# Swapping side chains on a minibinder for an FAD-dependent oxidoreductase

The starting design is a 79-residue helical minibinder that lays its first two helices against the target, an FAD-dependent oxidoreductase or possibly one domain of it.

Target sequence: MKRAKIKTLKQTAKNGLFSLVFENEDYSEFEKFILKFRDEADAVKDLNIILSYIEQMINGAGFLERYFRPEGKMKDNVCALPVVSGKLRLYCLRLSDSVLIAGGGGRKNTKTYDEDTNLNGYVISLQKLESLIQVEVKKGNIVIESGMIEGADDKIFEL

Starting design: DDDDDDDDDDEEEKRIMKPFLRDQAKYLEDMAENNGNSDEVKEFVERFLKVFELLLDRNVEEEPIVLKIFFRLIRRILQ

In silico complex, binder last:
């Protein structure tokens, strides 16, 4: 189990973008995703598309469910940003139309179970995070409203 | 495995991308009606045009819906 905190990456009047910072790491999962692929010639166009989608959503209507590819077979809000004919996948947790937690991601082809295991790990972590957040929401300790995750700043999540 | 991944992913992602682009155009139209020539409208237009630029550079020949939405957006901006 790894310990993580939620980090605010960007906040507009209507929407908020967040990510996870694991213990002993300086960068959130979204920042690590950017740093990993920004200098890879065969992936940087996919990265730029992902970044432009997020920029449009946060400055517009928000992170509506129909803009994302659902992940897993369970009814949860873990999803991925679509990149037509692309090589990258970024996994996200949609807490509302106004709150997105950008998780980790990587290359979506296909080298076998090793890369599938890494991608599956991102999904499992976000599924667990959703469960933990919803427990705190039911307790009234966390409030998700208008692009904010109130009460989460000091929370440590065991993922 | 390879066949399943490439073709199904592309069609699923096109199916998701089309409503996204249509919604951005509608959002822009609503912003322009409420705030006309505001800096927010101009910035939204520039960001949205950046999205089209990136998509066209990648998938021009196989994404006619992207081009159609792009020209609809341009017509609305220029009217």
């Amino acid at each position: 189990m790894k310990r993580a905190k939620i980090k605010t990456l960007k906040q507009t009047a209507k929407n908020g973008l967040f990510s996870l910072v694991f213990e002993n790491e300086d960068y959130s999962e979204f920042e690590k995703f950017i740093l990993k692929f920004r200098d890879e010639a065969d992936a940087v166009k996919d990265l730029n598309i992902i970044l432009s989608y997020i920029e449009q959503m946060i400055n517009g209507a928000g992170f509506l469910e129909r803009y994302f590819r659902p992940e897993g077979k369970m009814k949860d809000n873990v999803c991925a940003l679509p990149v037509v004919s692309g090589k990258l996948r970024l996994y996200c947790l949609r807490l509302s139309d106004s709150v997105l937690i950008a998780g980790g991601g990587g290359r979506k082809n296909t080298k076998t179970y090793d890369e599938d295991t890494n991608l599956n790990g991102y999904v499992i972590s976000l599924q667990k995070l959703e469960s933990l957040i919803q427990v705190e929401v039911k307790k009234g300790n966390i409030v998700i409203e208008s692009g904010m995750i109130e009460g989460a700043d000091d929370k440590i999540f065991e993922l | 495995d390879d066949d399943d991944d490439d073709d199904d992913d592309d069609e699923e992602e096109k199916r998701i991308m089309k409503p996204f682009l249509r919604d951005q155009a509608k959002y822009l139209e609503d912003m322009a009606e409420n705030n006309g020539n505001s800096d927010e409208v101009k910035e939204f237009v520039e960001r949205f045009l950046k999205v089209f630029e990136l998509l066209l550079d990648r998938n021009v020949e196989e994404e006619p819906i992207v081009l159609k939405i792009f020209f609809r957006l341009i017509r609305r901006i220029l009217q």

Helix 1 brings acidic side chains to target Arg69, Arg89 and Lys108, runs along the target's Pro82–Ser85 loop, and rests binder Phe20 near target Tyr53 and Tyr67. Helix 2 follows the target helix spanning Lys45 to Asn59. Structures and effects on binding are all computed, not measured, and reflect how a structure prediction model judges the interface.

Each variant carries swaps in the binder and is compared with the parent, the best design up to that point.

## p.Phe20Tyr + p.Arg47Ile

What happens with Tyr20 and Ile47? The predicted effect is strongly negative, and the variant has no reliable pose. Binder Phe20 nestles among target Tyr53, Gln56, Met57 and Tyr67, where an added hydroxyl may lack a partner. Binder Arg47 touches target Asn59, which the shorter isoleucine may not reach.

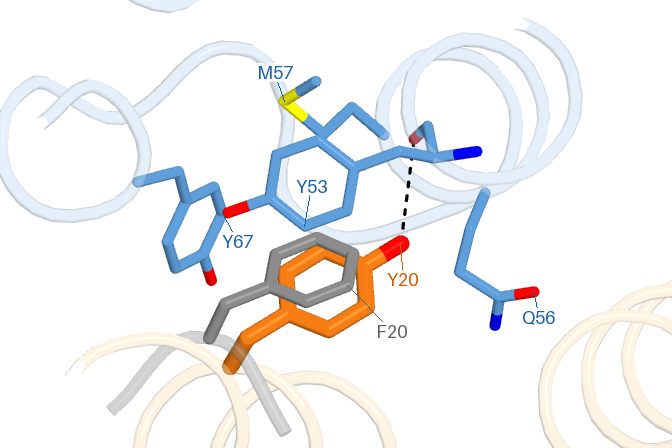
p.Phe20Tyr beside target Tyr53, Gln56, Met57 and Tyr67, with the old side chain gray, the new one orange and target residues blue. Dashes in these pictures mark polar contacts in a single prediction; the text goes by what most predictions agree on, which may be fewer bonds.

## p.Asp5Glu + p.Phe44Asp

How do these acidic replacements fare? They have a large negative predicted effect, leaving the placement uncertain. Binder Asp5 has no lasting target contact, and binder Phe44 only grazes target Gln56, Asn59 and Gly60. Such light contacts explain little, though a charge at 44 could disturb the binder's own packing.

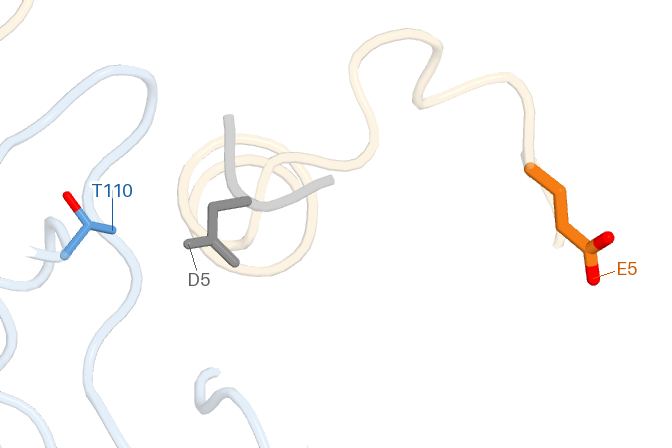
p.Asp5Glu near target Thr110, with the variant laid onto the parent's pose.

## p.Phe20Trp + p.Arg58Tyr

Is there room for Trp20 and Tyr58? The predicted effect is negative, with no dependable pose. Binder Arg58 forms a salt bridge with target Asp46, leans on Ile49 and hydrogen-bonds to the backbone of Val84 and Ser85. Tyrosine cannot supply that charge, and tryptophan may crowd the site of binder Phe20.

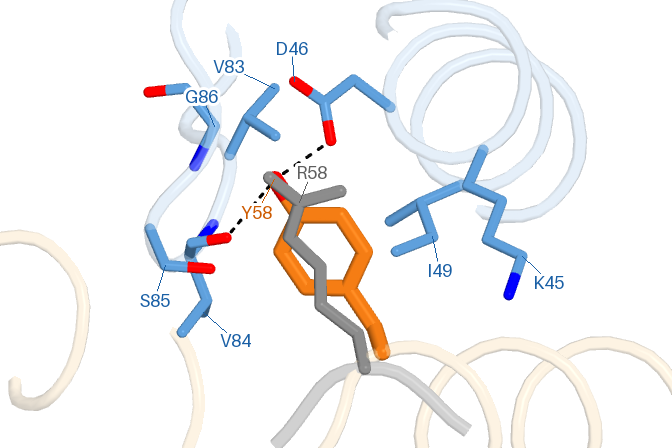
p.Arg58Tyr with target Asp46, Ile49, Val84 and Ser85.

## p.Asp57Pro + p.Glu63Tyr

What about proline in helix 2 and tyrosine in the following loop? This pair is negative in the prediction, and its position on the target is unresolved. Proline removes the charge that pairs binder Asp57 with target Lys45 and may distort the helix. Binder Glu63 has no regular target partner to lose.

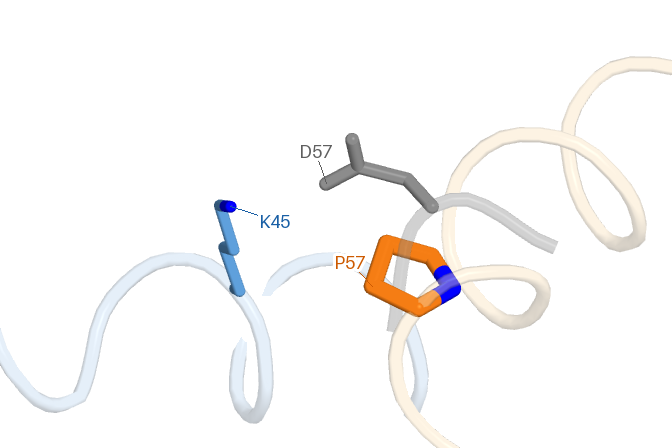
p.Asp57Pro near target Lys45, with the variant laid onto the parent's pose.

## p.Glu13Leu + p.Arg47His

How does the design respond to Leu13 and His47? The predicted effect is negative, and no trustworthy pose emerges. Binder Glu13 pairs with target Arg89 and Lys108 and hydrogen-bonds to the Val84 backbone, neither of which a leucine side chain can do. Histidine may also alter the contact between binder Arg47 and target Asn59.

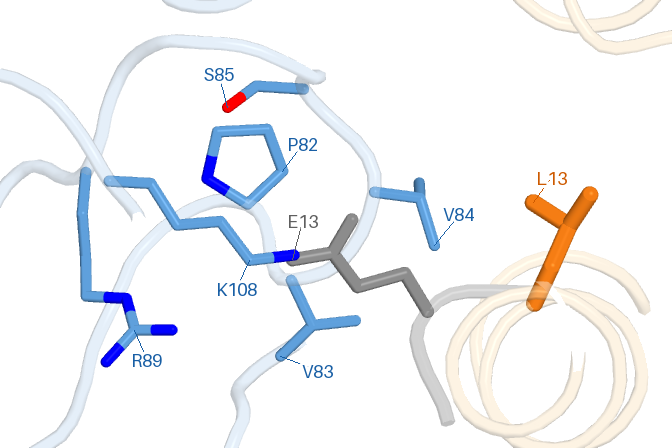
p.Glu13Leu among target Pro82 to Ser85, Arg89 and Lys108.

## p.Tyr27Leu + p.Asn59Thr

Do Leu27 and Thr59 change anything? Their predicted effect is neutral. Binder Tyr27 lies against target Gly60 and Ala61, whereas leucine just brushes Ala61. Binder position 59 makes no steady contact either way. Binder Leu55 gains contact with target Tyr53 as binder Glu13 loses its bond to target Val84, changes that may offset each other.

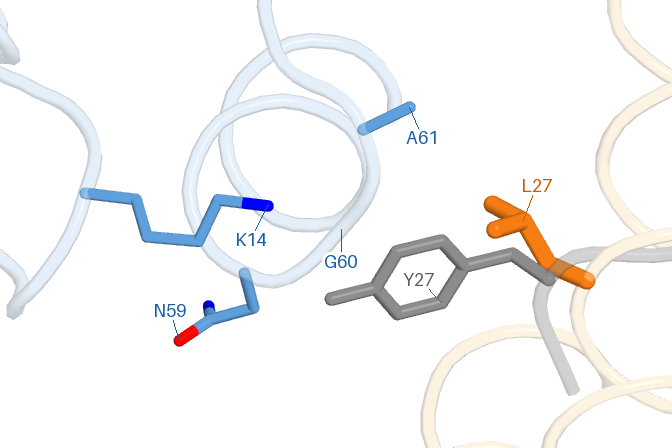
p.Tyr27Leu near target Gly60 and Ala61.

## p.Gln24Asn + p.Tyr27His

What comes of Asn24 with His27? The prediction is essentially neutral, so the parent stays. Binder Asn24 hydrogen-bonds to and rests on target Gln56, which glutamine only skims, but binder His27 keeps just a faint touch on target Gly60. Binder Glu12 gains a salt bridge to target Arg69, while binder Asp9 loses its bridge to target Arg89.

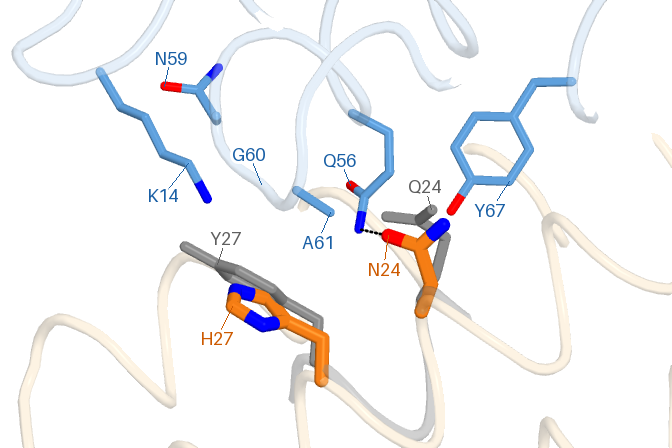
p.Gln24Asn and p.Tyr27His with target Gln56, Gly60, Ala61 and Tyr67.

## p.Asp23Ala + p.Arg58Tyr

How does Tyr58 do alongside Ala23? The predicted effect is sharply negative, without a credible pose. Binder Asp23 pairs with target Arg66 and hydrogen-bonds to Tyr67, and alanine's methyl group can do neither. With binder Arg58's charge gone too, each helix gives up a likely anchor.

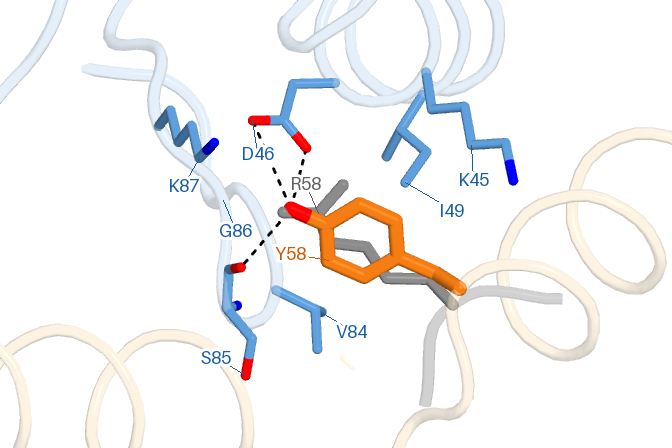
p.Arg58Tyr near target Lys45, Asp46, Ile49 and Val84 to Lys87.

## p.Phe48Gln + p.Arg58Ser

What if helix 2 carries Gln48 and Ser58? A large negative effect is predicted, and the binder has no settled placement. Glutamine replaces the ring that binder Phe48 presses against target Gln56. Serine is uncharged and probably too short to link target Asp46 and the Val84 loop as binder Arg58 does.

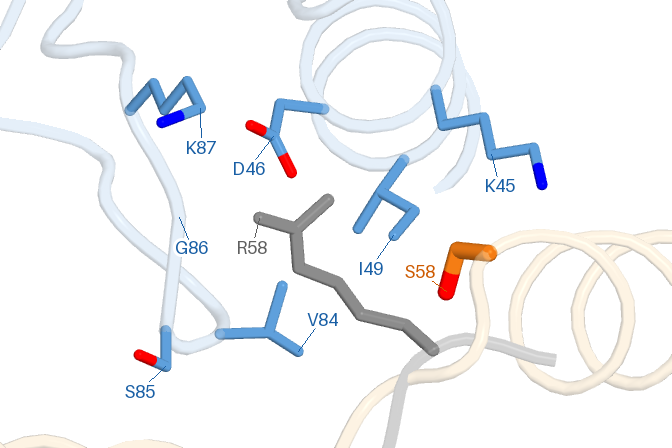
p.Arg58Ser with target Asp46, Ile49, Val84 and Ser85.

## p.Asp10Glu + p.Phe20Met

What do Glu10 and Met20 bring? Their predicted effect is negative, and the pose is uncertain. Binder Asp10 hydrogen-bonds to target Ser85, including its backbone, a geometry that a longer acid might miss. Methionine keeps binder position 20 hydrophobic but lacks a flat ring to set against target Tyr53 and Tyr67.

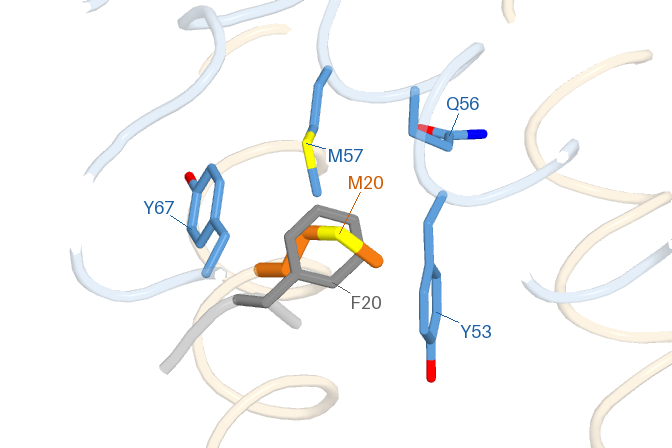
p.Phe20Met among target Tyr53, Gln56, Met57 and Tyr67.

## p.Arg47Lys + p.Leu54Val

How does this conservative pair turn out? It is predicted to be negative, with no firm pose. Binder Leu54 touches target Asn48 and Ile49, and valine is shorter and less suited to a helix. Lysine keeps the charge of binder Arg47 but offers target Asn59 a smaller tip. Either swap could be responsible.

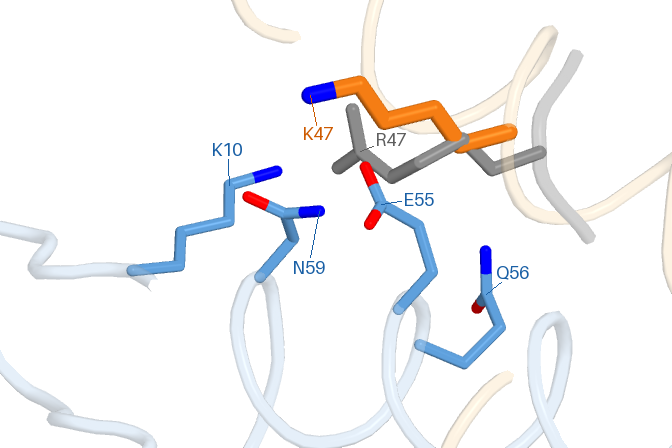
p.Arg47Lys near target Glu55, Gln56 and Asn59.

## p.Phe44Leu + p.Asp57Glu

Where do Leu44 and Glu57 take the design? The predicted effect is strongly positive, and this variant becomes the parent. Where phenylalanine makes only glancing contact, binder Leu44 sits against target Gln56 and Asn59, and a backbone hydrogen bond links it to Gln56. Binder Glu57 preserves the salt bridge with target Lys45.

On helix 1, Glu13, Met17 and Gln24 gain contacts with target Arg69, Pro82 and the Gln56 backbone, respectively. Binder Asp9, Arg47 and Leu54 lose theirs with target Arg89, Asn59 and Asn48. The smaller leucine may let the helices settle more snugly, although neither swap is tested alone.

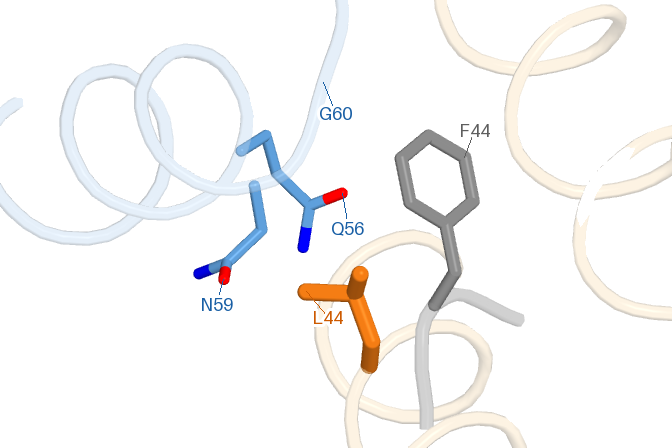
p.Phe44Leu beside target Gln56, Asn59 and Gly60.

## p.Met17Leu + p.Tyr27Thr

What do Leu17 and Thr27 do to the new parent? The predicted effect is heavily negative, and no reliable pose remains. Binder Met17 contacts target Tyr53 and Pro82, where branched leucine may fit less well. Threonine may fall short of target Gly60 and Ala61, which binder Tyr27 covers, and it is a poor helix former.

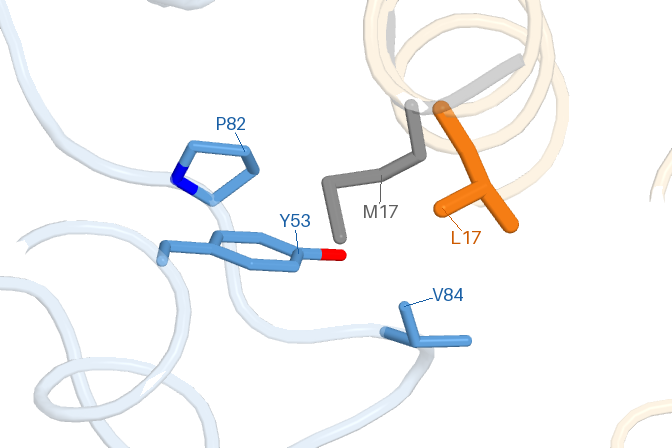
p.Met17Leu near target Tyr53, Pro82 and Val84.

## p.Glu12Asp + p.Glu57Arg

How does Asp12 combine with Arg57? The result is a large negative predicted effect. Binder Arg57 puts a positive charge beside target Lys45, so repulsion in place of a salt bridge is a plausible cause. Binder Asp12 pairs with target Arg69, which Glu12 hardly reaches, but binder Glu13 loses that partner. Binder Asp9 gains bridges to target Arg89 and Lys108, while binder Asp10 loses some of its hold on target Ser85.

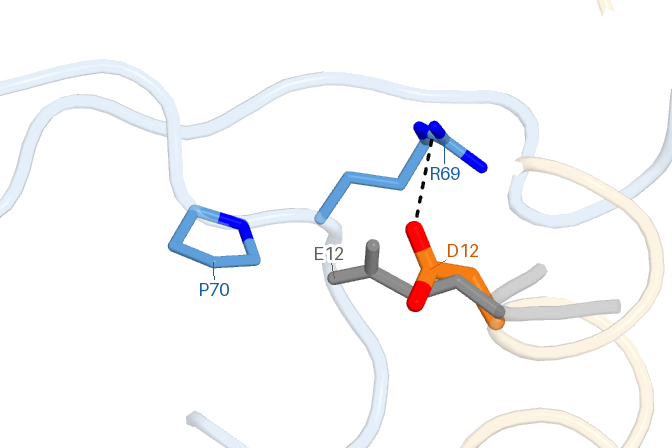
p.Glu12Asp beside target Arg69 and Pro70.

## p.Lys68Glu + p.Phe71Gln

What happens with these swaps in helix 3? The predicted effect is positive, and both are carried forward. Neither binder position holds a target contact before or after, so the interface offers no explanation. An influence on the binder's fold or overall charge is possible.

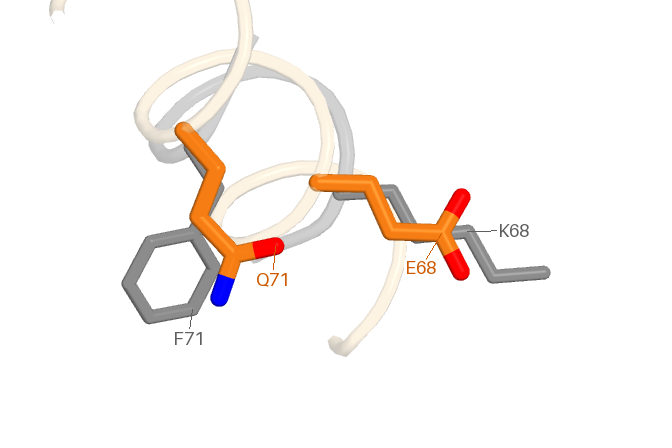
p.Lys68Glu and p.Phe71Gln, with no target residue close enough to be drawn.

## p.Met17Tyr + p.Pro64Ala

How do Tyr17 and Ala64 compare with the parent? They come out negative in the prediction. Binder Tyr17 retains methionine's contacts with target Tyr53 and Pro82, adding Val84 and a hydrogen bond to the Pro82 backbone. However, binder Leu55 loses target Ile49. Binder position 64 stays off the interface, though its proline may help start helix 3. Extra local contacts need not improve the whole design.

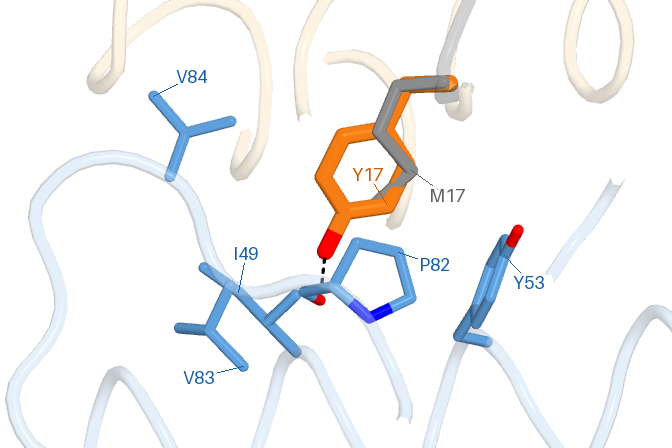
p.Met17Tyr with target Ile49, Tyr53, Pro82 and Val84.

## p.Glu13Lys + p.Gln24Tyr

What follows from Lys13 and Tyr24? The predicted effect is strongly negative, with the placement in doubt. Binder Glu13 pairs with target Arg69 and Lys108, both of which would be expected to repel lysine. Bulky tyrosine may also disrupt the hydrogen bonds from binder Gln24 to target Gln56.

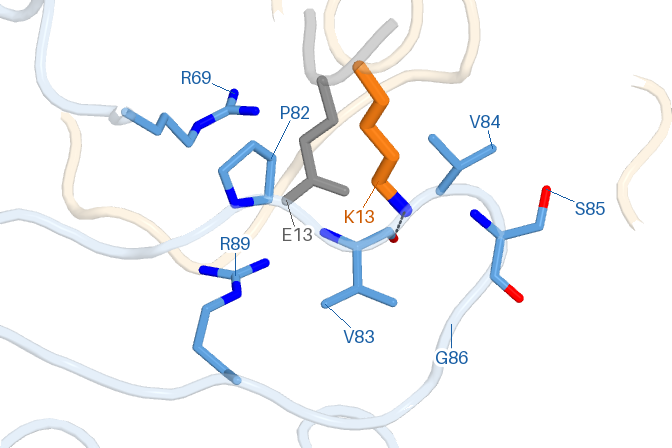
p.Glu13Lys near target Arg69, Pro82 to Gly86 and Arg89.

## p.Asp9Glu + p.Glu13Asp

Does trading the lengths of these acids matter? The predicted effect is neutral, and the parent is retained. Binder Asp13 keeps the bridge to target Arg69 and the bond to the Val83 backbone but loses Lys108. Binder Glu9 picks up target Lys108 and keeps Arg89, while giving up its bridge to Arg69. The acids seem simply to redistribute their partners.

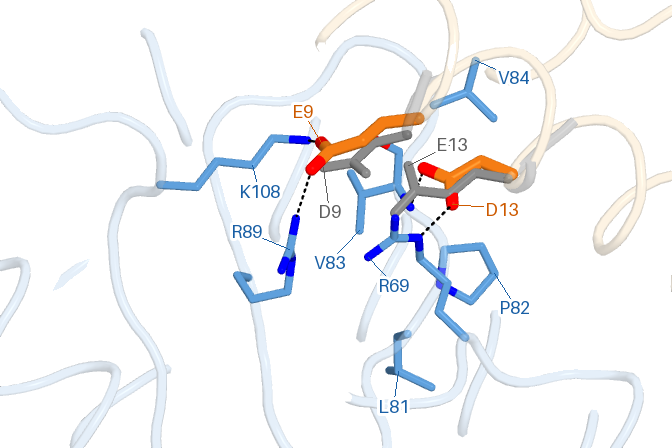
p.Asp9Glu and p.Glu13Asp with target Arg69, Val83, Arg89 and Lys108.

## p.Glu13Asp + p.Val51Leu

And Asp13 together with Leu51? A positive effect is predicted, making this the parent. Binder Asp13 again holds target Arg69 and the Val83 backbone without reaching Lys108, and binder Asp9 gains a backbone hydrogen bond with target Arg69. Binder Leu51 meets target Ile49 and Ser52, as valine does, but may fill the space better and favor the helix. Neither swap can take sole credit.

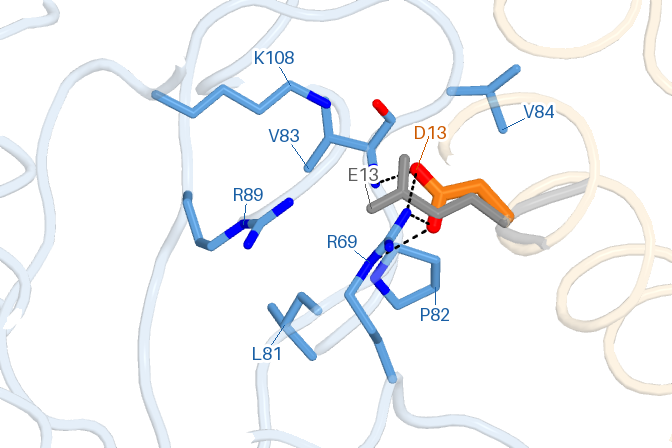
p.Glu13Asp beside target Arg69, Pro82, Val83, Val84 and Lys108.

## What does this target want from a binder?

The best design carries p.Glu13Asp + p.Phe44Leu + p.Val51Leu + p.Asp57Glu + p.Lys68Glu + p.Phe71Gln. Against the start, the predicted effect is strongly positive, and the interface is modelled with confidence.

Final design: DDDDDDDDDDEEDKRIMKPFLRDQAKYLEDMAENNGNSDEVKELVERFLKLFELLLERNVEEEPIVLEIFQRLIRRILQ

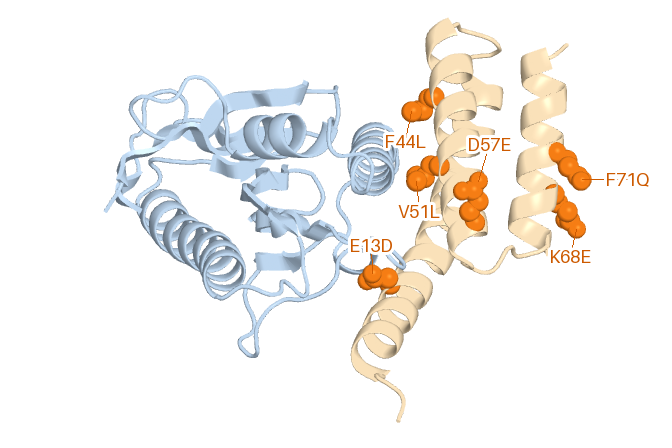
The final complex, with the target pale blue, the binder pale orange and side chains that differ from the start as orange spheres.

On helix 1, the predictions favor acids at binder positions 9, 12 and 13, facing the target's basic patch around Arg69 and Arg89. Binder Asp10 serves target Ser85, and binder Asp23 serves target Arg66 and Tyr67. Between them, binder Ile16, Met17 and Phe20 cover the hydrophobic surface of target Tyr53, Tyr67 and Pro82. Binder position 24 suits an amide for target Gln56, while 27 tolerates some variation.

On helix 2, they favor leucine at 44 against target Gln56 and Asn59, and at 51, 54 and 55 around target Ile49. Charges match here too: binder Arg47, Glu57 and Arg58 pair with target Glu55, Lys45 and Asp46, respectively.

The predictions argue against positive charge at binder positions 13 and 57, aspartate at 44, proline at 57, and replacing Met17, Phe20, Arg47 or Arg58. Because every swap comes with a partner, these preferences remain inferences.